Student: The target is an EF-hand domain-containing protein from Pseudoalteromonas, possibly just one domain of it. Its site is a face of beta strands, with a loop and a helix alongside.

Target sequence: MHNFISGLLMAAGLSLSSAAHAHLMVAEQGTLNFDESGAYLVVAIDPSSFPKADTDKNGQLSVEEFKQAHNTLFKAIQTQVFMTQGETQKYIEGLMLSPQTAHHGDQGEIDQIVVMGKFVGVDHQQGLQFHNGLYGKNNEKQLAMRAKYKRLGLTQRFTLTAKQPTAKVF

Starting minibinder: MKPFIDMNADEIEDFLSNNLRGYIASAVDGLTDEEIEKKAKEMVEEFSKKFYEKEAKGEDSFDLYLEIQEVMIKLLQ

Predicted structure:
């Protein structure tokens, strides 16, 4: 089952909150790109994935609300998105938050926040795991991840949820 | 660490110089290392200059912050 089916039925047009779920069926997604210096993170996260974000009924945030909430969102990422290497926690550095506006929202409503950052010096051969703690107020979100190490020819896909918020990388 | 939106122009230049190349390389397929380096260098020069100009005028740089983020989003697509 799953709610993927709801997305297809939303194309049929009748489900009440299903159209909102069809937009949210664009699963949050991200990449980890490895080189000798560590890993670079790029992930698109819905504003409603942040418990303290003051989103509207469609899970969107105005540009002005984003400006006011920026530092709160920034700190939420710092604490909820991290790696561990063995027993050592590795924190995100170089963090940038990029608002992405919806085309159909002519008022500049933000429907995703693109998070860019890096994990300096992480090594996939040392028990490396990736963690996300942002799944929305009711734990309803998922995060689809892809890891790449181009020079070594490694790739991996994994999906995180509130019930399984951590995955080994490589 | 300080949020990018709270940085002064010197801090922004240093941040972009240290990070943009890696973000572009992680997001963009089909470019050579030389093309990525050139793009990153051009962006650092262009946006650093704009941030210095805003700072020199005492102007709020939030629109410029959005502009660089919009460029980054396009590269990530």
């Amino acid at each position: 089952m799953h709610n993927f089916i709801s997305g297809l039925l939303m194309a049929a047009g009748l489900s009440l909150s299903s159209a909102a779920h069809a937009h949210l069926m664009v699963a949050e997604q991200g990449t980890l790109n490895f080189d000798e210096s560590g890993a670079y993170l790029v992930v698109a996260i819905d504003p409603s994935s942040f418990p303290k974000a003051d989103t509207d009924k469609n899970g969107q945030l105005s540009v002005e609300e984003f400006k006011q909430a920026h530092n709160t969102l920034f700190k939420a990422i710092q604490t909820q998105v991290f790696m561990t290497q063995g027993e050592t926690q590795k924190y995100i550095e170089g963090l940038m938050l990029s608002p992405q506006t919806a085309h159909h929202g002519d008022q500049g409503e933000i429907d995703q926040i693109v998070v860019m950052g890096k994990f300096v010096g992480v090594d996939h051969q040392q028990g490396l795991q990736f963690h996300n703690g942002l799944y929305g107020k009711n734990n309803e979100k998922q995060l689809a991840m892809r890891a790449k190490y181009k020079r070594l020819g490694l790739t991996q896909r994994f999906t995180l949820t509130a019930k399984q918020p951590t995955a080994k990388v490589f | 660490m300080k949020p990018f939106i709270d940085m002064n122009a010197d801090e922004i230049e240093d941040f972009l110089s240290n990070n943009l190349r890696g973000y572009i390389a992680s997001a963009v397929d089909g470019l050579t290392d030389e093309e990525i380096e050139k793009k990153a260098k051009e962006m650092v020069e262009e946006f650093s200059k704009k941030f210095y100009e805003k700072e020199a005028k005492g102007e709020d740089s939030f629109d410029l912050y959005l502009e660089i983020q919009e460029v980054m989003i396009k590269l990530l697509q």

Tutor: Every structure and change in binding here is computed, not measured. Each candidate is compared with the template, the best design so far. Replacements are on the binder, and the partners they touch are on the target.

Student: Methionine 1 rests against the target's Phe74, Gln78 and the Glu93 to Leu95 loop. Changing methionine 1 to glutamate would impair predicted recognition. True?

Tutor: Not true; predicted recognition improves, and this becomes the template. The binder shifts, and Glu1 hydrogen-bonds to the target's Gly94 backbone. That may help, though lying against Glu93, a like charge, is no obvious advantage.

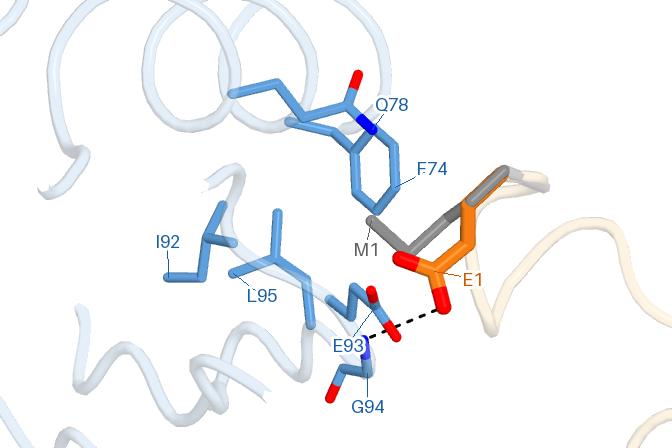
Methionine 1 to glutamate near the target's Glu93 and Gly94, with the old side chain gray, the new one orange and target residues blue. In every panel, a dashed line is a polar contact in that particular model; only those that persist from model to model count as bonds in the text.

Student: In the first helix, tyrosine 23 lies on the target's Tyr40, Met96, Met116 and Gly117 and hydrogen-bonds to the Gly94 backbone. Tyrosine 23 to phenylalanine: predicted gain, loss, or wash?

Tutor: A large loss. The ring keeps much of its packing, but the hydrogen bond goes and the binder shifts. The hydroxyl probably anchors this template.

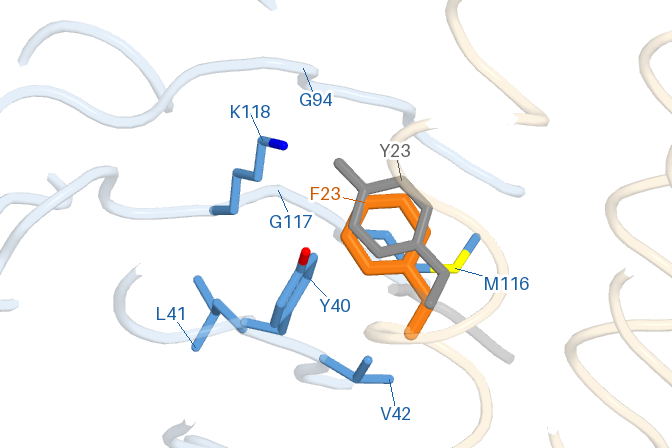
Tyrosine 23 to phenylalanine beside the target's Tyr40, Gly94 and Met116.

Student: Glutamate 1 holds the target's loop, aspartate 60 pairs with Lys67, and leucine 76 touches Val42 and Met116. Do glutamate 1 to arginine, aspartate 60 to asparagine and leucine 76 to methionine sacrifice predicted strength?

Tutor: Yes, strength is sacrificed. Arg1 leaves the loop, neutral Asn60 loses the salt bridge, and Met76 keeps only Val42. Any of these could contribute.

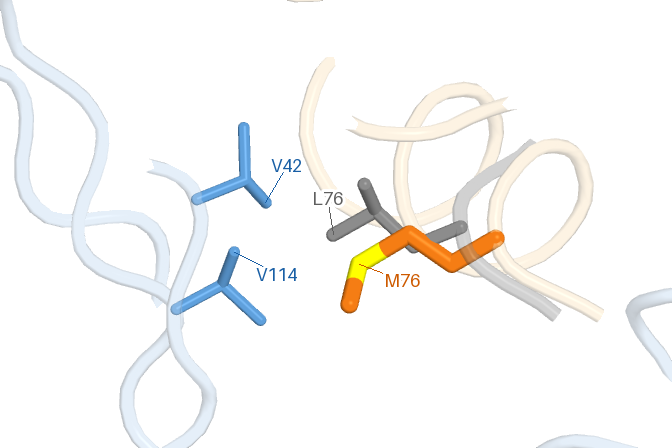
Leucine 76 to methionine near the target's Val42 and Val114, with the old binder laid onto the new pose.

Student: In the third helix, glutamine 69 lies along the target's Met96 to Pro99, hydrogen-bonding to Ser98. Say whether glutamine 69 to phenylalanine, with glutamate 1 to arginine, raises predicted binding.

Tutor: It doesn't; it lowers it sharply. Phe69 reaches the target's Met116 but cannot keep the Ser98 bond, and Arg1 again leaves the loop. Extra nonpolar surface apparently fails to compensate.

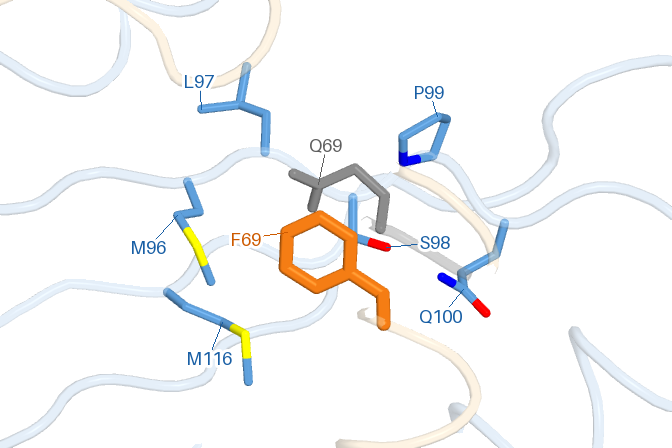
Glutamine 69 to phenylalanine beside the target's Met96, Ser98 and Met116.

Student: Aspartate 14 has no lasting partner. With aspartate 14 to asparagine, is binding expected to be less or more avid?

Tutor: About equally avid, so the template stays. Asn14 finds no partner either, which probably makes the charge unimportant.

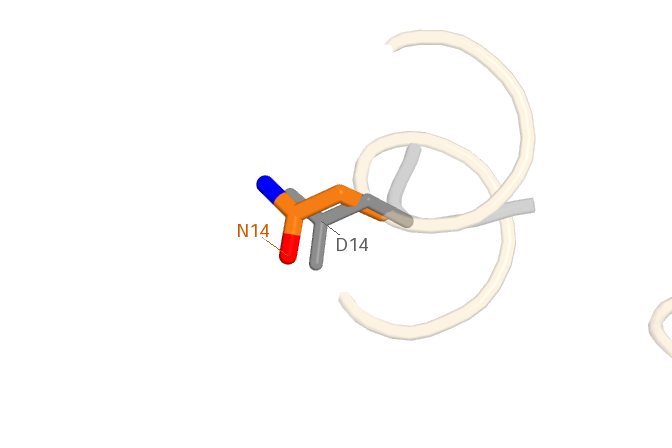
Aspartate 14 to asparagine, with no target residue close enough to draw.

Student: Glutamate 1 touches the target's Glu93 and Gly94. Is glutamate 1 to alanine predicted to bind worse?

Tutor: Yes, far worse. Ala1 touches nothing steadily, and the binder's nearby Pro3 and Asp6 let go of the target's Asn71. Glutamate may help seat this whole end.

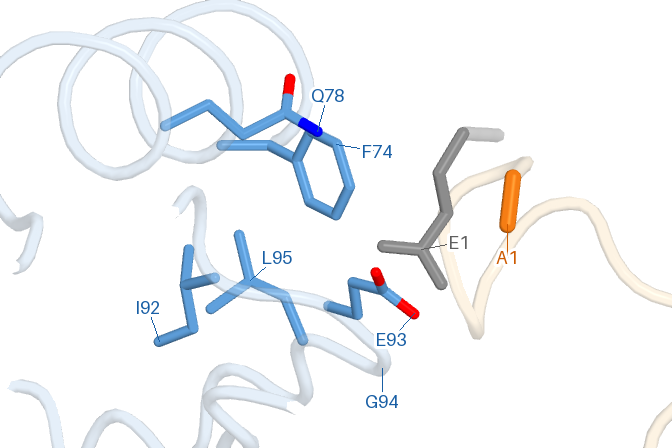
Glutamate 1 to alanine near the target's Glu93 and Gly94.

Student: Proline 3 touches the target's Asn71 and Phe74, tyrosine 65 hydrogen-bonds to His70 and the Leu97 backbone, and methionine 72 rests on Met116. Proline 3 to lysine, tyrosine 65 to phenylalanine and methionine 72 to isoleucine would impair predicted recognition. True?

Tutor: True, severely. Lys3 and Ile72 keep the same partners, but Phe65 disengages. Its missing hydroxyl is a suspect, though this candidate cannot isolate it.

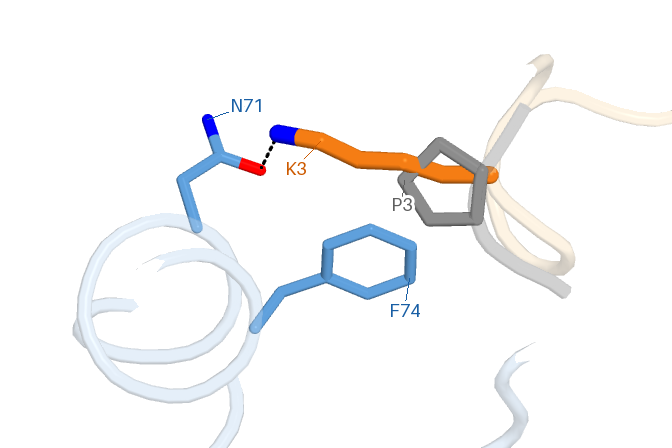
Proline 3 to lysine beside the target's Asn71 and Phe74, with the old binder laid onto the new pose.

Student: Phenylalanine 62 leans on the target's Val63 and Lys67. Quick check on phenylalanine 62 to arginine: predicted gain, loss, or wash?

Tutor: A wash; the template stays. Arg62 has no steady partner, and the binder's Asp60 loses its salt bridge. New hydrogen bonds from the binder's Ala25 and Ser26 may compensate as it shifts.

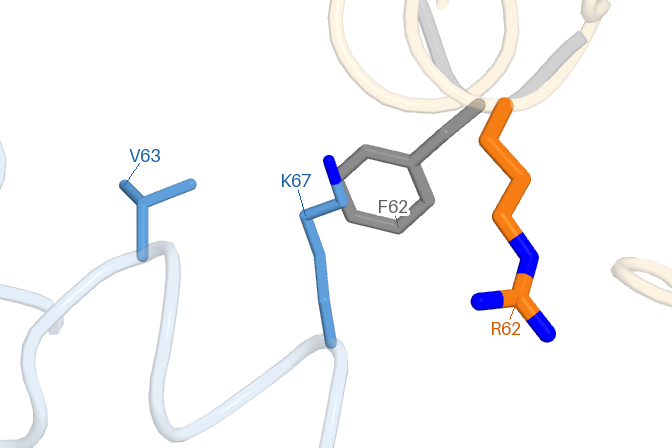
Phenylalanine 62 to arginine near the target's Val63 and Lys67.

Student: Proline 3 meets the target's Asn71 and Phe74, while phenylalanine 15 covers Gly94 and Met96. Do proline 3 to tyrosine and phenylalanine 15 to glutamine sacrifice predicted strength?

Tutor: Yes, heavily, and no reliable placement of the binder emerges. Losing a ring over the nonpolar Met96 could matter, but there are no trustworthy contacts to judge by.

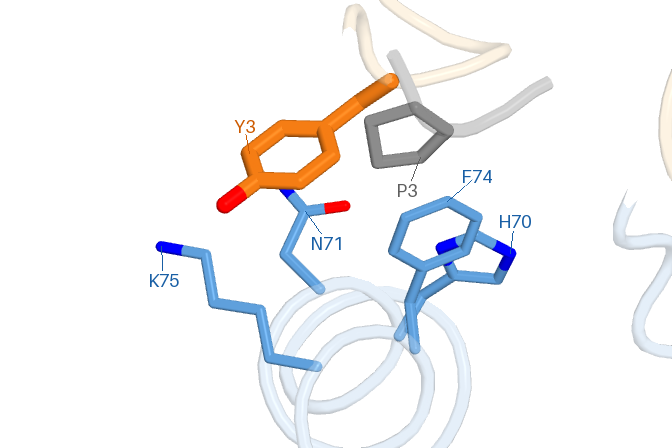
Proline 3 to tyrosine near the target's Asn71 and Phe74, with the variant laid onto the earlier pose.

Student: Glutamate 1 bonds to the target's Gly94, and glutamine 77 grazes Gln100. Say whether glutamate 1 to threonine with glutamine 77 to proline raises predicted binding.

Tutor: It doesn't; it lowers it. Thr1 only brushes the target's Phe74 and Gln78, and Pro77 has no lasting contact. Losing the loop again is a plausible cause.

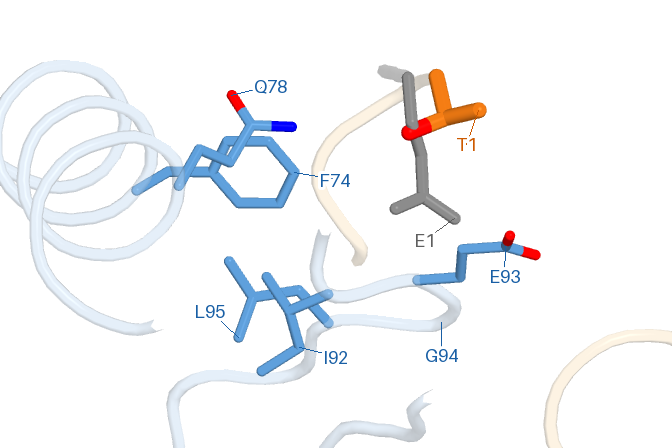
Glutamate 1 to threonine near the target's Phe74, Gln78 and Gly94.

Student: Asparagine 19 hydrogen-bonds to the target's Lys118, serine 26 touches Asn33 and Tyr40, and isoleucine 73 touches Ser98, Gln100 and Val114. With asparagine 19 to tyrosine, serine 26 to threonine and isoleucine 73 to valine, is predicted binding less or more avid?

Tutor: Far more avid, and all three enter the template. Tyr19 lies on the target's Gly94 and Lys118, Thr26 adds Asp35, and Val73 sits on Val114 and Met116. The binder's backbone also gains hydrogen bonds to the target's Lys150. A closer fit to the strands is likely, but no single replacement can take credit.

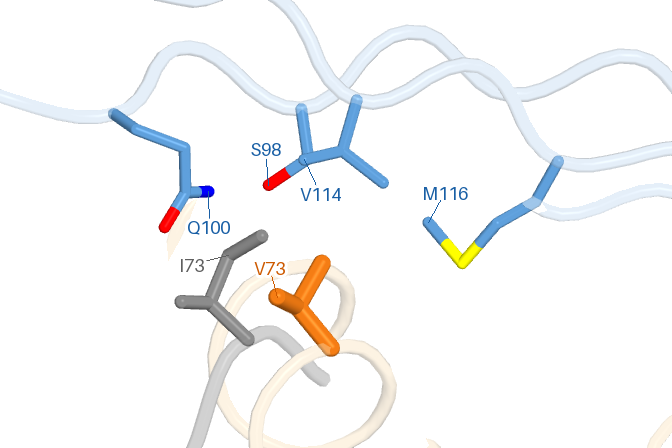
Isoleucine 73 to valine among the target's Ser98, Gln100, Val114 and Met116.

Student: Alanine 25 makes one of those bonds to the target's Lys150. Is alanine 25 to glycine predicted to bind worse?

Tutor: No, about equally, and the template keeps alanine. The bond survives, presumably because it needs only backbone.

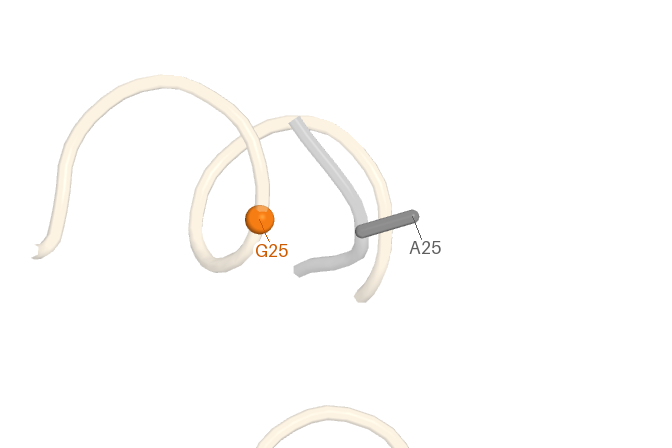
Alanine 25 to glycine, with no target residue close enough to draw.

Student: Tyrosine 23 now covers the target's Tyr40, Val42, Met116 and Gly117, bonding to the Gly117 backbone. Tyrosine 23 to methionine would impair predicted recognition. True?

Tutor: True. Met23 loses that bond and the Val42 contact. A flexible chain probably fills this patch less well than a ring.

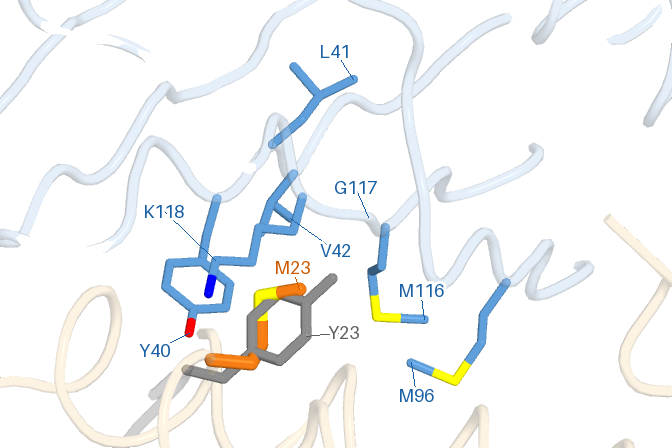
Tyrosine 23 to methionine beside the target's Tyr40, Val42 and Gly117.

Student: Tyrosine 23 has those same partners, and glutamate 70 skims the target's Ser98 to Gln100. Tyrosine 23 to phenylalanine with glutamate 70 to serine: predicted gain, loss, or wash?

Tutor: A gain, and both join the template. Phe23 rests on the target's Tyr40 and Met116, while Ser70 just grazes Ser98. The binder's Tyr19 moves onto Tyr40 and Met96 and takes over the Gly117 backbone bond. That may explain why phenylalanine is tolerated now, since the earlier template lacked Tyr19, though Ser70 could also contribute.

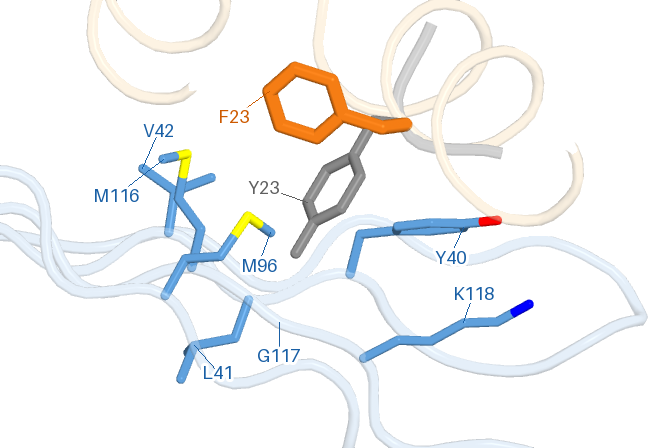
Tyrosine 23 to phenylalanine beside the target's Tyr40, Met116 and Gly117.

Student: Leucine 66 sits on the target's Pro99. Does leucine 66 to serine sacrifice predicted strength?

Tutor: Yes, a great deal. Ser66 hydrogen-bonds to the Pro99 backbone, but the binder shifts and its Tyr19 loses the target's Tyr40, Met96 and Gly117. Nonpolar bulk against the proline ring seems to steady the whole arrangement.

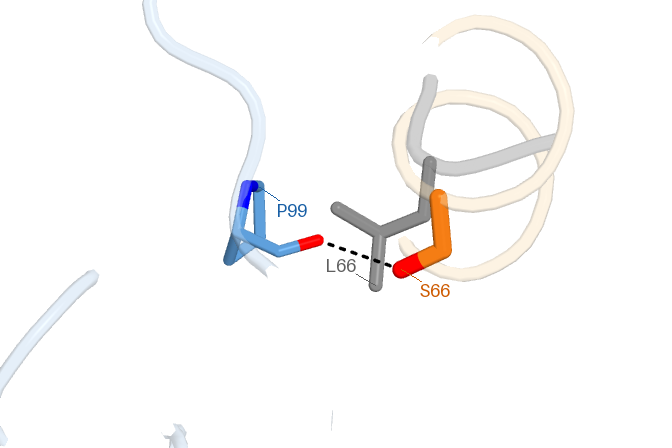
Leucine 66 to serine at the target's Pro99, with the old binder laid onto the new pose.

Student: Phenylalanine 4 touches the target's Met96, leucine 66 touches Pro99, and lysine 74 has no steady partner. Say whether phenylalanine 4 to histidine, leucine 66 to alanine and lysine 74 to isoleucine raise predicted binding.

Tutor: They don't; they lower it greatly. His4 hydrogen-bonds to the target's His70 and Leu97 backbone, and Ile74 finds Leu9 and Leu16. However, Ala66 hardly reaches Pro99, and the binder's Tyr19 is displaced again. That fits a need for leucine's bulk without proving it.

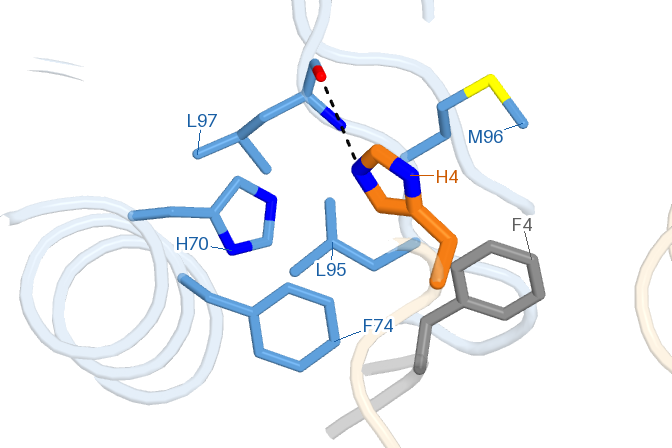
Phenylalanine 4 to histidine near the target's His70, Met96 and Leu97.

Student: Glutamate 1 now sits near the target's like-charged Glu93, and alanine 25 bonds through its backbone to Lys150. Is glutamate 1 to aspartate with alanine 25 to arginine predicted to bind worse?

Tutor: Yes, far worse. Asp1 bonds to the target's Gly94 backbone, and Arg25 adds a salt bridge to Asp35, so the local contacts don't explain it. The binder's Tyr19 does lose its Gly117 bond once more.

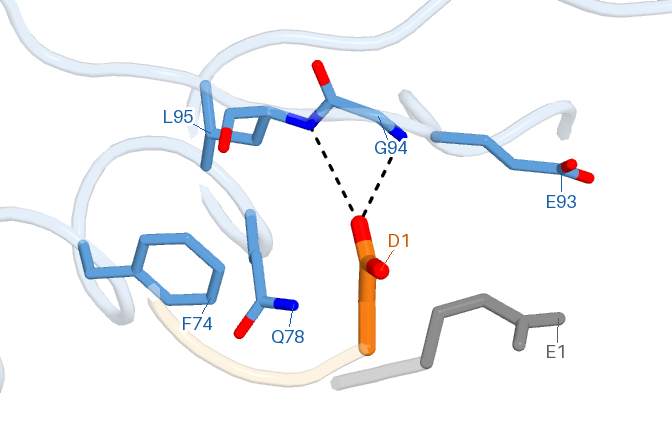
Glutamate 1 to aspartate near the target's Glu93 and Gly94.

Student: Which design is best overall?

Tutor: The template carrying Glu1, Tyr19, Phe23, Thr26, Ser70 and Val73. It is predicted to bind far better than the start, with a confidently modelled interface.

Final sequence: EKPFIDMNADEIEDFLSNYLRGFIATAVDGLTDEEIEKKAKEMVEEFSKKFYEKEAKGEDSFDLYLEIQSVMVKLLQ

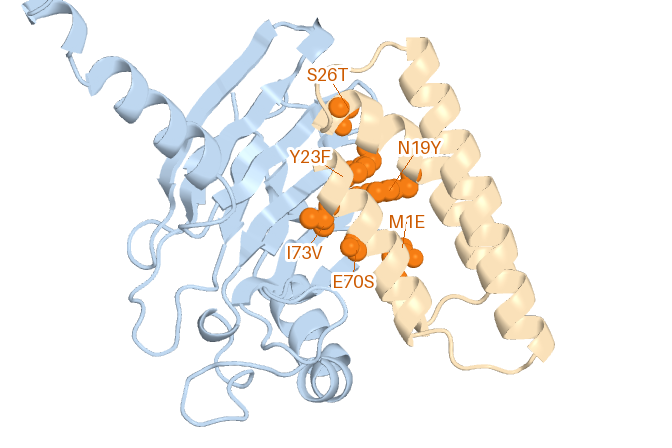
The final complex, with the target pale blue, the binder pale orange and side chains that differ from the start as orange spheres.

Student: So what does this target want?

Tutor: The predictions favor covering its Tyr40, Met96 and Met116 with rings at binder positions 15, 19 and 23, including a tyrosine that bonds to the target's backbone. Binder positions 72, 73 and 76 add nonpolar packing on the strands, and Leu66 covers the target's Pro99. Around this, the best design uses Gln69 to bond to the target's Leu97 backbone, Thr26 against Asn33 and Asp35, and Asp29 to pair with Lys148 and Lys150. Glutamate is favored at binder position 1, for unclear reasons, while positions 14, 25 and 62 each tolerate the single replacement tried.

The predictions argue against shrinking the binder's Leu66, removing the hydroxyl at 23 with no other tyrosine to supply the bond, and adding polar contacts at the cost of unseating Tyr19.